The target is the DUF4294 domain-containing protein from Mucilaginibacter.

Target sequence: MGKFFLIFIGIVFIAQTDKAQPNPKVWTPKYEVGLYNYLDSTSKSVMPDPVKRKKYVVFLVRRIKEGIPNGINSVSKDSLQSLHIRVEREYAIQEHNTGNADLVPFYEKWSPYTEKAFRQNYVAILGPKYPATVNKFCDCVIGKLKKIYPDSVLLPLPKDINKKVSKECLDVLQTP

Starting minibinder: MEVEEVKSLLKKLISASGDDFDDIVKKIRKLIRKMEKNGENPEDITRLAFMLAQIIVFHEVLS

Backbone model:
């Protein structure tokens, strides 16, 4: 419990070392990757297992972004510390309660390899029933995911996001 | 080996319905946790876990 609170102070440093960028109105991918790298580095000693550490750091980055949508510099240090403590408590509760606890989420840069991995999974699962349309469905889903995650995609997808984009593309899958 | 057992269960899960679906999901989750604890290849664990998560979503969205 107490060991997670020691990681927090550095979040302010990452904002400052992002080459003196202006206070962004929204999160940028560069800022997000910088925060991820900082938290991954500073948590290594207390959480040496890289699989567990990735899961923890990815959760922290996501929840911090949601709590301060206008960027880290838009709030006081005290507000940031309070947010970090709350997010760490939420992580502990999620570990205990979620059916997705056996999945270790992380950000993966978009590439042809990443897109092929999505397509292979969709074809394997949906291709037998929807052979004519499964590839169009993949294009629809990947397109919507790139709007949500422009540079790097969170893997595995959060269940609510995955269901939303899948439902939005169902007409493509079910209409030859 | 756990990797091959998980792959086999994932194939069964794609066609499963009703109570069998939930039972197979529980078996796969147990095996993935065992693979994580045993320090098995993280890429294999990640790929299998992604497939499981995706099958669950499509099961819910299409049913």
């Amino acid at each position: 419990m107490g060991k997670f609170f020691l990681i927090f102070i550095g979040i302010v440093f990452i904002a400052q070392t992002d080459k003196a960028q202006p206070n962004p109105k929204v999160w940028t991918p560069k800022y997000e990757v910088g925060l991820y790298n900082y938290l991954d580095s500073t948590s290594k000693s207390v959480m040496p297992d890289p699989v567990k550490r990735k899961k923890y750091v990815v959760f922290l980055v996501r929840r911090i972004k949601e709590g301060i949508p206008n960027g880290i510099n838009s709030v006081s240090k005290d507000s940031l510390q309070s947010l970090h403590i709350r997010v760490e408590r939420e992580y502990a509760i999620q570990e205990h309660n979620t059916g997705n606890a056996d999945l270790v989420p992380f950000y993966e840069k978009w590439s042809p390899y990443t897109e092929k991995a999505f397509r292979q999974n969709y074809v394997a699962i949906l291709g037998p029933k929807y052979p004519a349309t499964v590839n169009k469905f993949c294009d629809c889903v990947i397109g919507k995911l790139k709007k949500i995650y422009p540079d790097s995609v969170l893997l595995p997808l959060p269940k609510d996001i995955n269901k939303k984009v899948s439902k939005e593309c169902l007409d493509v899958l079910q209409t030859p | 080996m756990e990797v091959e057992e998980v792959k086999s269960l994932l194939k069964k899960l794609i066609s499963a319905s009703g109570d069998d679906f939930d039972d197979i999901v529980k078996k796969i989750r147990k095996l993935i946790r065992k693979m994580e604890k045993n320090g098995e290849n993280p890429e294999d664990i990640t790929r299998l876990a992604f497939m499981l998560a995706q099958i669950i979503v499509f099961h819910e969205v299409l049913s």

Every structure here is a prediction, and every change in binding is computed from the predicted interface rather than measured.

The first mutant carries V61E, and its predicted grip on the target loosens sharply. In the starting design, our template for now, V61 sits near the end of the binder's third helix and lies against target residues K163, S166, K167 and L170. With glutamate there, the model cannot place the binder with confidence. A negative charge might seem well suited to those lysines, but much of a lysine is hydrocarbon stem, and valine probably uses the stems and L170 as a greasy surface.

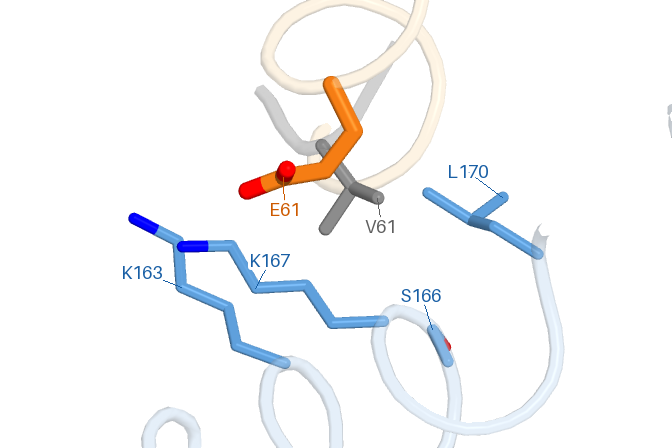
V61E beside target residues K163, S166, K167 and L170, with the old side chain in gray, the new one in orange and the target's residues in blue. Throughout, dashed lines are the polar contacts of just the one model drawn; the text counts only contacts that most of the models share.

The R29K and F58E mutant, set against the template, is predicted to be a much weaker binder. R29, on the second helix, has no lasting contact with the target, whereas F58, on the third, nestles among the target's Y122, I125, L126 and F137. No reliable pose emerges for the mutant. The edits come together, but I suspect F58E, since a carboxylate gives up water at great cost in such nonpolar surroundings.

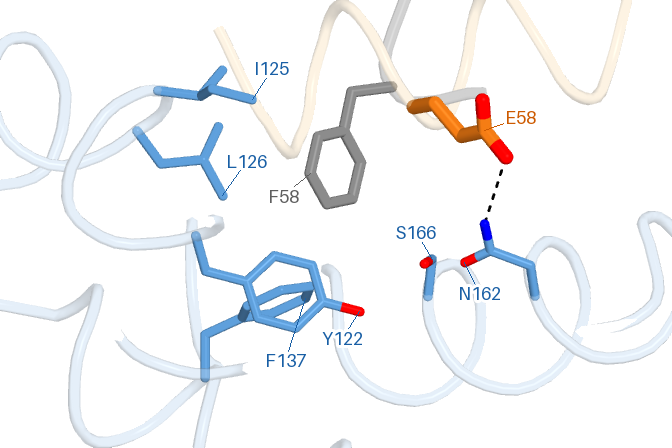
F58E with target residues Y122, I125, L126, F137, N162 and S166.

With R29N and F50D installed, the design is expected to be an inferior binder. Position 29 stays out of the interface. F50, on the third helix, rests on the target's F106, L155 and P156, while aspartate keeps only P156 and adds a hydrogen bond to the backbone of L157. Elsewhere, binder R47 gains a salt bridge to target E108, and V61 slips off K163 and S166. The new polar contacts seem not to repay the lost packing, though neither edit is tested alone.

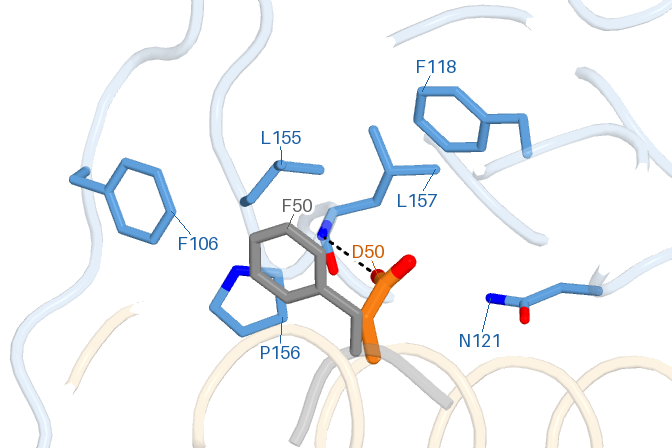
F50D with target residues F106, F118, N121, L155, P156 and L157.

T46R on its own neither tightens nor loosens the modelled grip appreciably. T46, early in the third helix, leans on the target's F106. Arginine keeps that contact and also reaches target F4, but forms no salt bridge. The longer side chain fits without evident benefit in this pose, and the starting design remains the template.

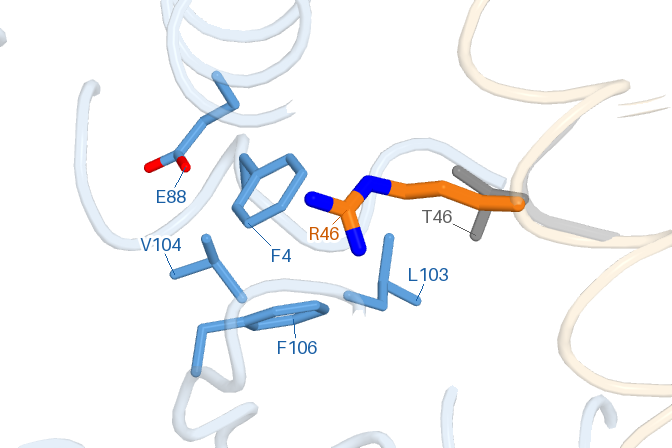
T46R with target residues F4, E88, L103, V104 and F106, the old binder laid onto the new pose.

The mutant combining R29H and L62I comes out far weaker than the template in the prediction. R29 is away from the contact surface, and L62, next to the binder's C terminus, only grazes the target's L126, Y130, L170 and Q174. Even so, the mutant has no dependable pose. Isoleucine branches closer to the backbone than leucine and suits a helix less well, but the contacts do not explain so large a loss or say which edit causes it.

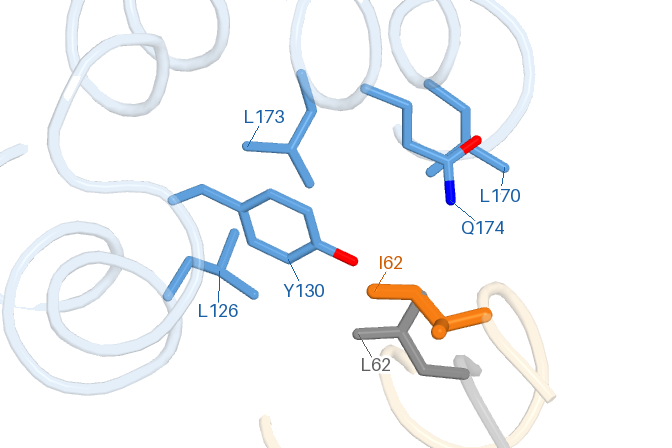
L62I with target residues L126, Y130, L170, L173 and Q174.

With L62Y alone, the binder is predicted to be greatly inferior. Leucine's light touch on the target's L126, Y130, L170 and Q174 gives way to a complex the model cannot settle on. This time the loss belongs to position 62. Perhaps there is too little room for a rigid ring with a polar tip.

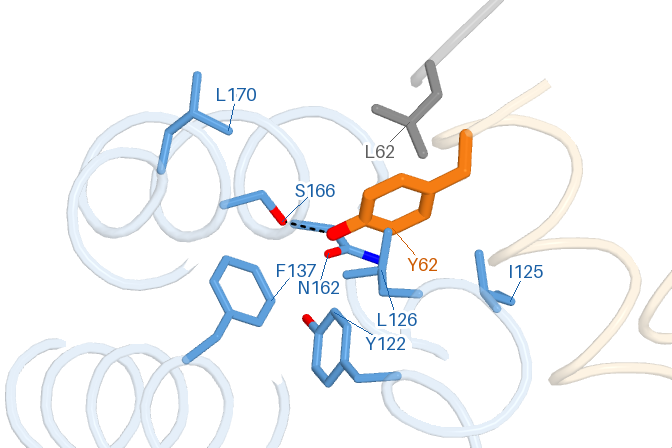
L62Y with target residues Y122, I125, L126, F137, N162, S166 and L170.

F58Y loosens the computed grip drastically. The edit only adds a hydroxyl to the ring lodged among the target's Y122, I125, L126 and F137, yet the placement of the binder becomes uncertain. I read this as a snug, nonpolar pocket with neither space nor a convenient hydrogen-bond partner for the extra oxygen.

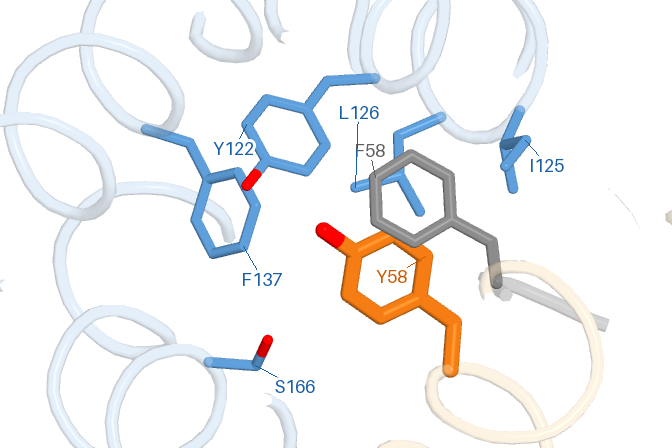
F58Y with target residues Y122, I125, L126, F137 and S166.

The L62S mutant is modelled as a much weaker binder than the template. Serine replaces the leucine that brushes the target's L126, Y130, L170 and Q174, and again no trustworthy pose results. Crowding cannot be the explanation for so small a residue. Since larger, smaller and differently branched replacements all accompany large losses, leucine may matter for both its shape and its support of the helix end, more than its slight contacts suggest.

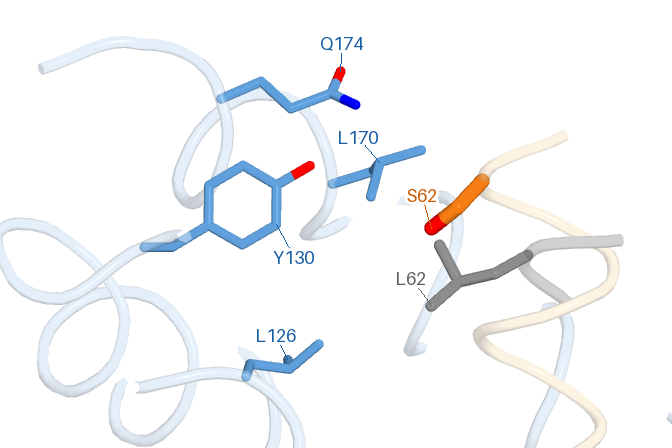
L62S with target residues L126, Y130, L170 and Q174.

With F58L and V61S in place, the design is expected to bind far less well. F58 gives up its ring in the pocket lined by the target's Y122, I125, L126 and F137, and V61 turns polar beside K163, S166, K167 and L170. The model finds no convincing arrangement. Both edits trim nonpolar surface from neighbouring turns of the helix, so either or both could be responsible.

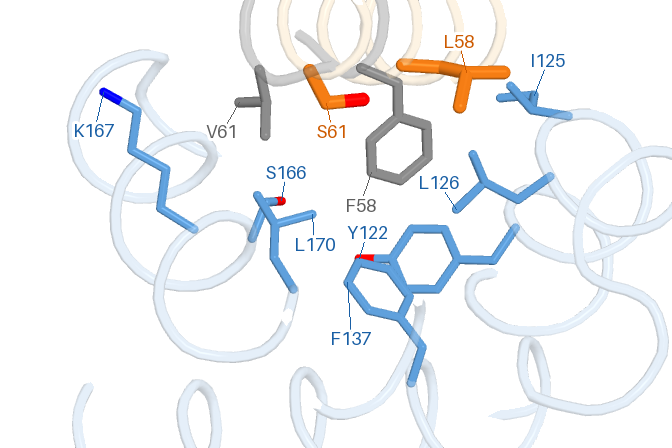
F58L and V61S with target residues Y122, I125, L126, F137, S166, K167 and L170, the mutant laid onto the earlier design's pose.

Under V57A, the predicted grip slackens severely. V57, on the third helix, presses against the target's N162 and K163, and with alanine the binder has no well-defined position. Alanine is comfortable in a helix, so the likelier cost is the packing supplied by valine's methyl groups. Even polar target residues can offer a useful surface for a nonpolar side chain.

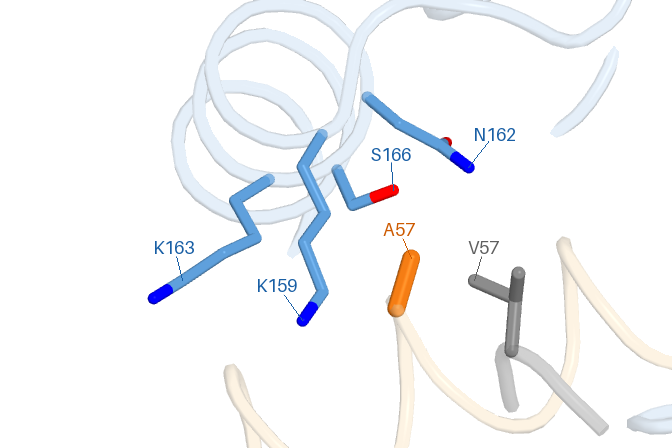
V57A with target residues K159, N162, K163 and S166.

The M51F mutant, compared with the template, is predicted to be a stronger binder. M51, midway along the third helix, touches only the target's I125. Phenylalanine keeps I125 and spreads onto N121 and A124, and the binder shifts its pose. A broad, flat ring plausibly covers this face of the target helix better than a slender methionine does. The M51F design becomes the template.

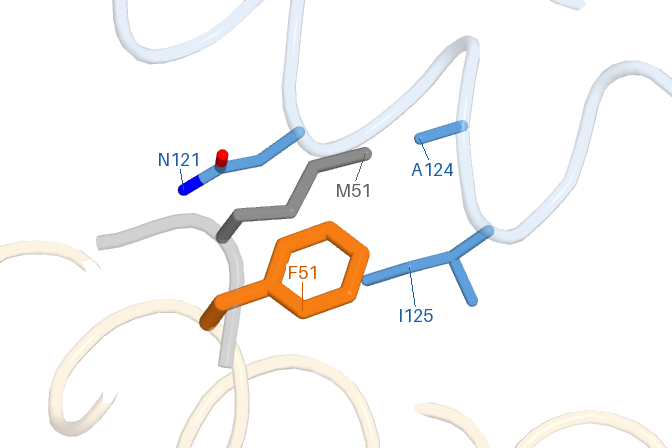
M51F with target residues N121, A124 and I125.

With T46R added to this new template, the model expects a superior binder. Here T46 lies against the target's I93, whereas arginine lies against F106. The pose moves again, and I14 on the binder's first helix loses touch with target I125. Arginine can lay its long stem and flat head along an aromatic ring, which may be the gain now that threonine no longer contacts F106. The same edit made no clear difference earlier, so its value depends on context. The template now carries M51F and T46R.

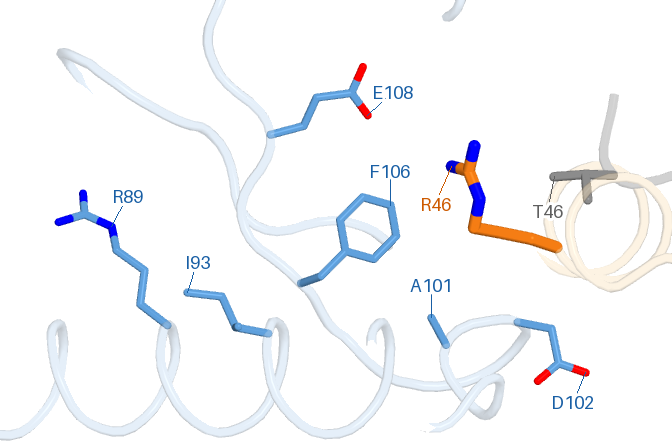
T46R with target residues R89, I93, A101, D102, F106 and E108.

F58R weakens the modelled grip enormously. The phenylalanine it removes is still seated among the target's Y122, I125, L126 and F137, and the arginine mutant cannot be positioned reliably. Together with the glutamate mutant, this suggests that the pocket resists charge of either sign.

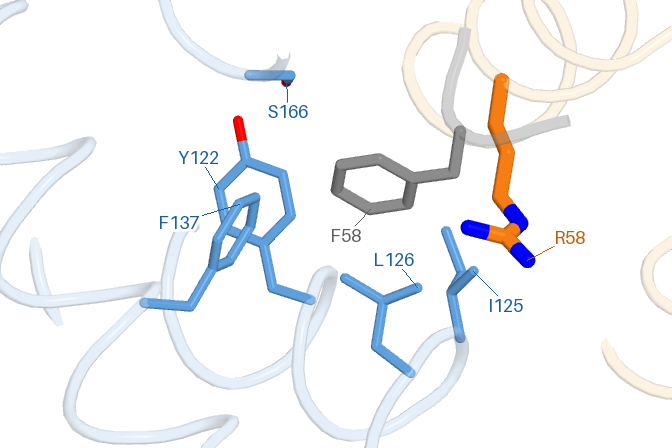
F58R with target residues Y122, I125, L126, F137 and S166.

The P42L and F58M mutant is computed to be a stronger binder than the template. Position 42, at the start of the third helix, makes no regular target contact as either proline or leucine. M58 keeps phenylalanine's partners, Y122, I125, L126 and F137. Elsewhere, binder I14 settles onto the target's A124 and I125 and R47 bridges to E108, while Q54 leaves I125. Methionine is nonpolar and flexible, so it may adapt to the pocket in a way branched leucine might not, but P42L could also help by altering the start of the helix. The credit cannot be divided, and both edits join the template.

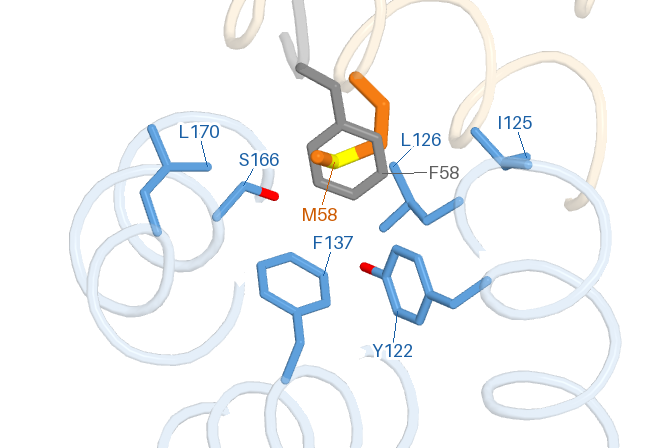
F58M with target residues Y122, I125, L126, F137, S166 and L170.

With R33K and V61E installed, the binder is predicted to be inferior. R33, on the second helix, sits against the target's D102 and forms a salt bridge with it, whereas lysine hardly reaches it. V61 contacts K163, K167 and L170, and glutamate keeps only K167. Binder I45 picks up target L103, apparently too little compensation. Each edit gives something up, so I would not blame either alone.

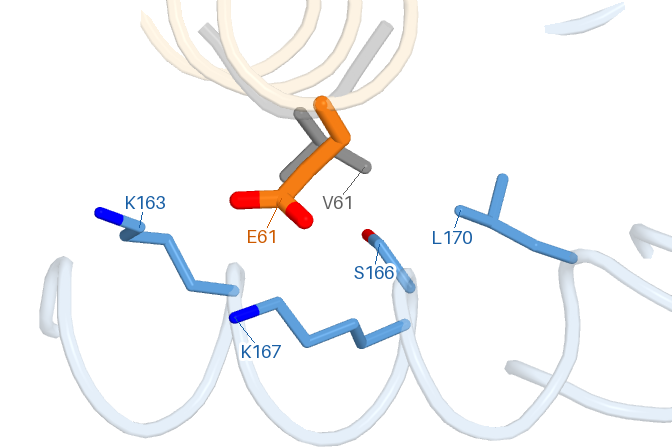
V61E with target residues K163, S166, K167 and L170.

I32L leaves the predicted grip essentially where it is. I32, on the second helix, just skims the target's L103, and leucine does the same. Exchanging similar side chains at the rim seems to matter little here, and the template keeps isoleucine.

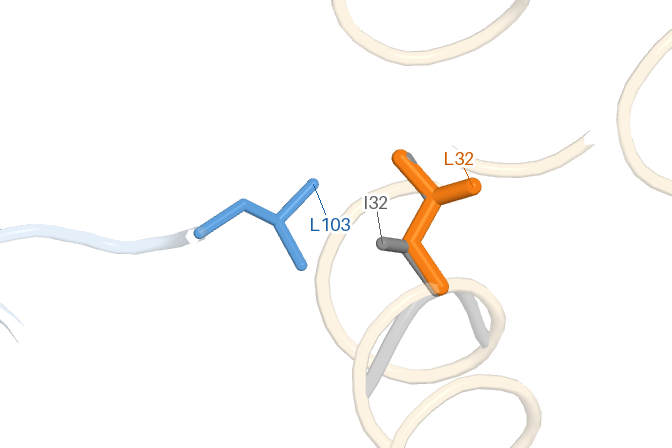
I32L with target residue L103.

The V61Y mutant, set against the template, is modelled as a far weaker binder. Tyrosine retains valine's contacts with the target's K163, K167 and L170, adds S166 and hydrogen bonds to the backbone of K163. The backbone of binder A53 also gains a hydrogen bond to target N162. These richer contacts do not account for the loss, though the bulky ring may disturb how the helix sits.

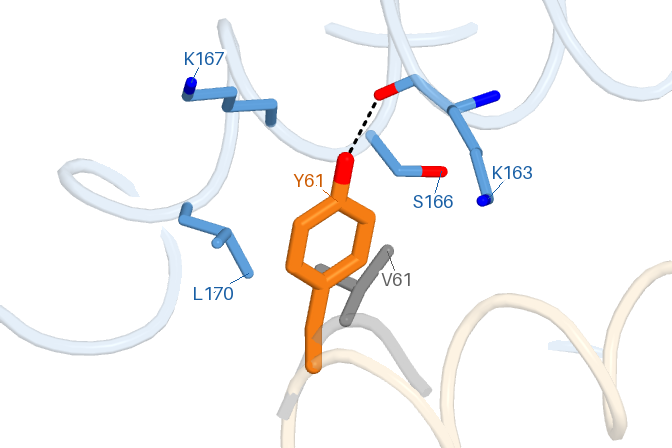
V61Y with target residues K163, S166, K167 and L170.

With F50A and V61E together, the design is expected to be a roughly equivalent binder. In this template F50 covers the target's A117, F118 and L155, while alanine only brushes L155, P156, L157 and N162. E61 loses K163 but keeps K167 and L170, and now forms a salt bridge with K167. The pose shifts, bringing binder L10 onto target I125 and I14 onto L126 and K129, as I14 leaves A124 and R47 leaves Y113. The rearrangement may offset the lost packing, so neither F50 nor V61 is indispensable in every setting. Neither edit is carried forward.

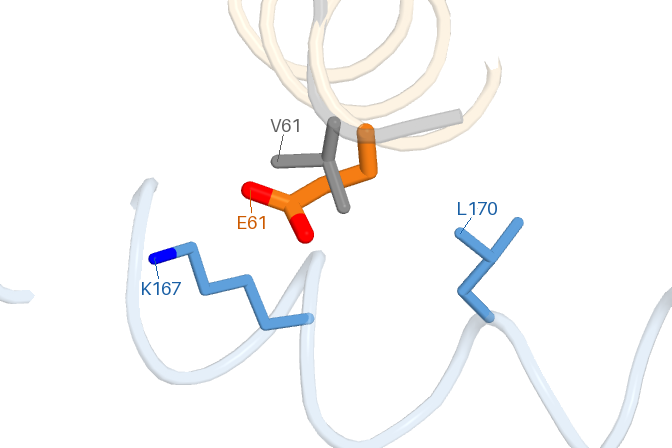
V61E with target residues K167 and L170, the old binder laid onto the new pose.

The best design overall carries P42L, T46R, M51F and F58M. Its interface is modelled with confidence, and it is predicted to bind far better than the starting design.

Final sequence: MEVEEVKSLLKKLISASGDDFDDIVKKIRKLIRKMEKNGENLEDIRRLAFFLAQIIVMHEVLS

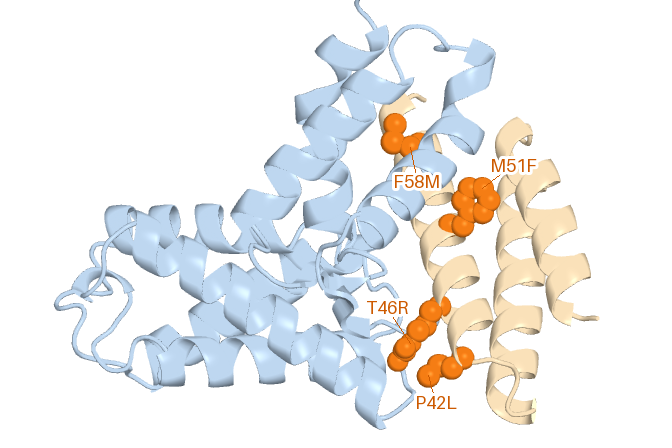
The whole final complex, with the target in pale blue, the binder in pale orange and the side chains that differ from the start as orange spheres.

For this target, the predictions favor a binder whose third helix presents a largely nonpolar face. Position 58 wants a hydrophobic side chain, methionine or phenylalanine, for the pocket formed by the target's Y122, I125, L126 and F137. Position 51 does better with an aromatic ring across N121, A124 and I125, and binder I14 and I55 also cover I125. Valines suit positions 57 and 61 along the target helix running from N162 to L170, and leucine is best left at 62. A49 meets target L103, and F50 meets A117, F118 and L155, although a shifted pose can do without that ring.

Around this core, the favored design places polar side chains where they have partners. Binder Q54 hydrogen bonds to the target's Y122 and N162, and E43 and R47 to Y113. Salt bridges join binder R33 to target D102, R47 to E108, and E60 to K159 and K163, while R46 on F106 helps once F51 is present. The predictions argue against charge or a hydroxyl at 58, alanine at 57, tyrosine at 61 and replacing L62. Glutamate at 61 is a poor bet despite the nearby lysines, since designs carrying it at best break even.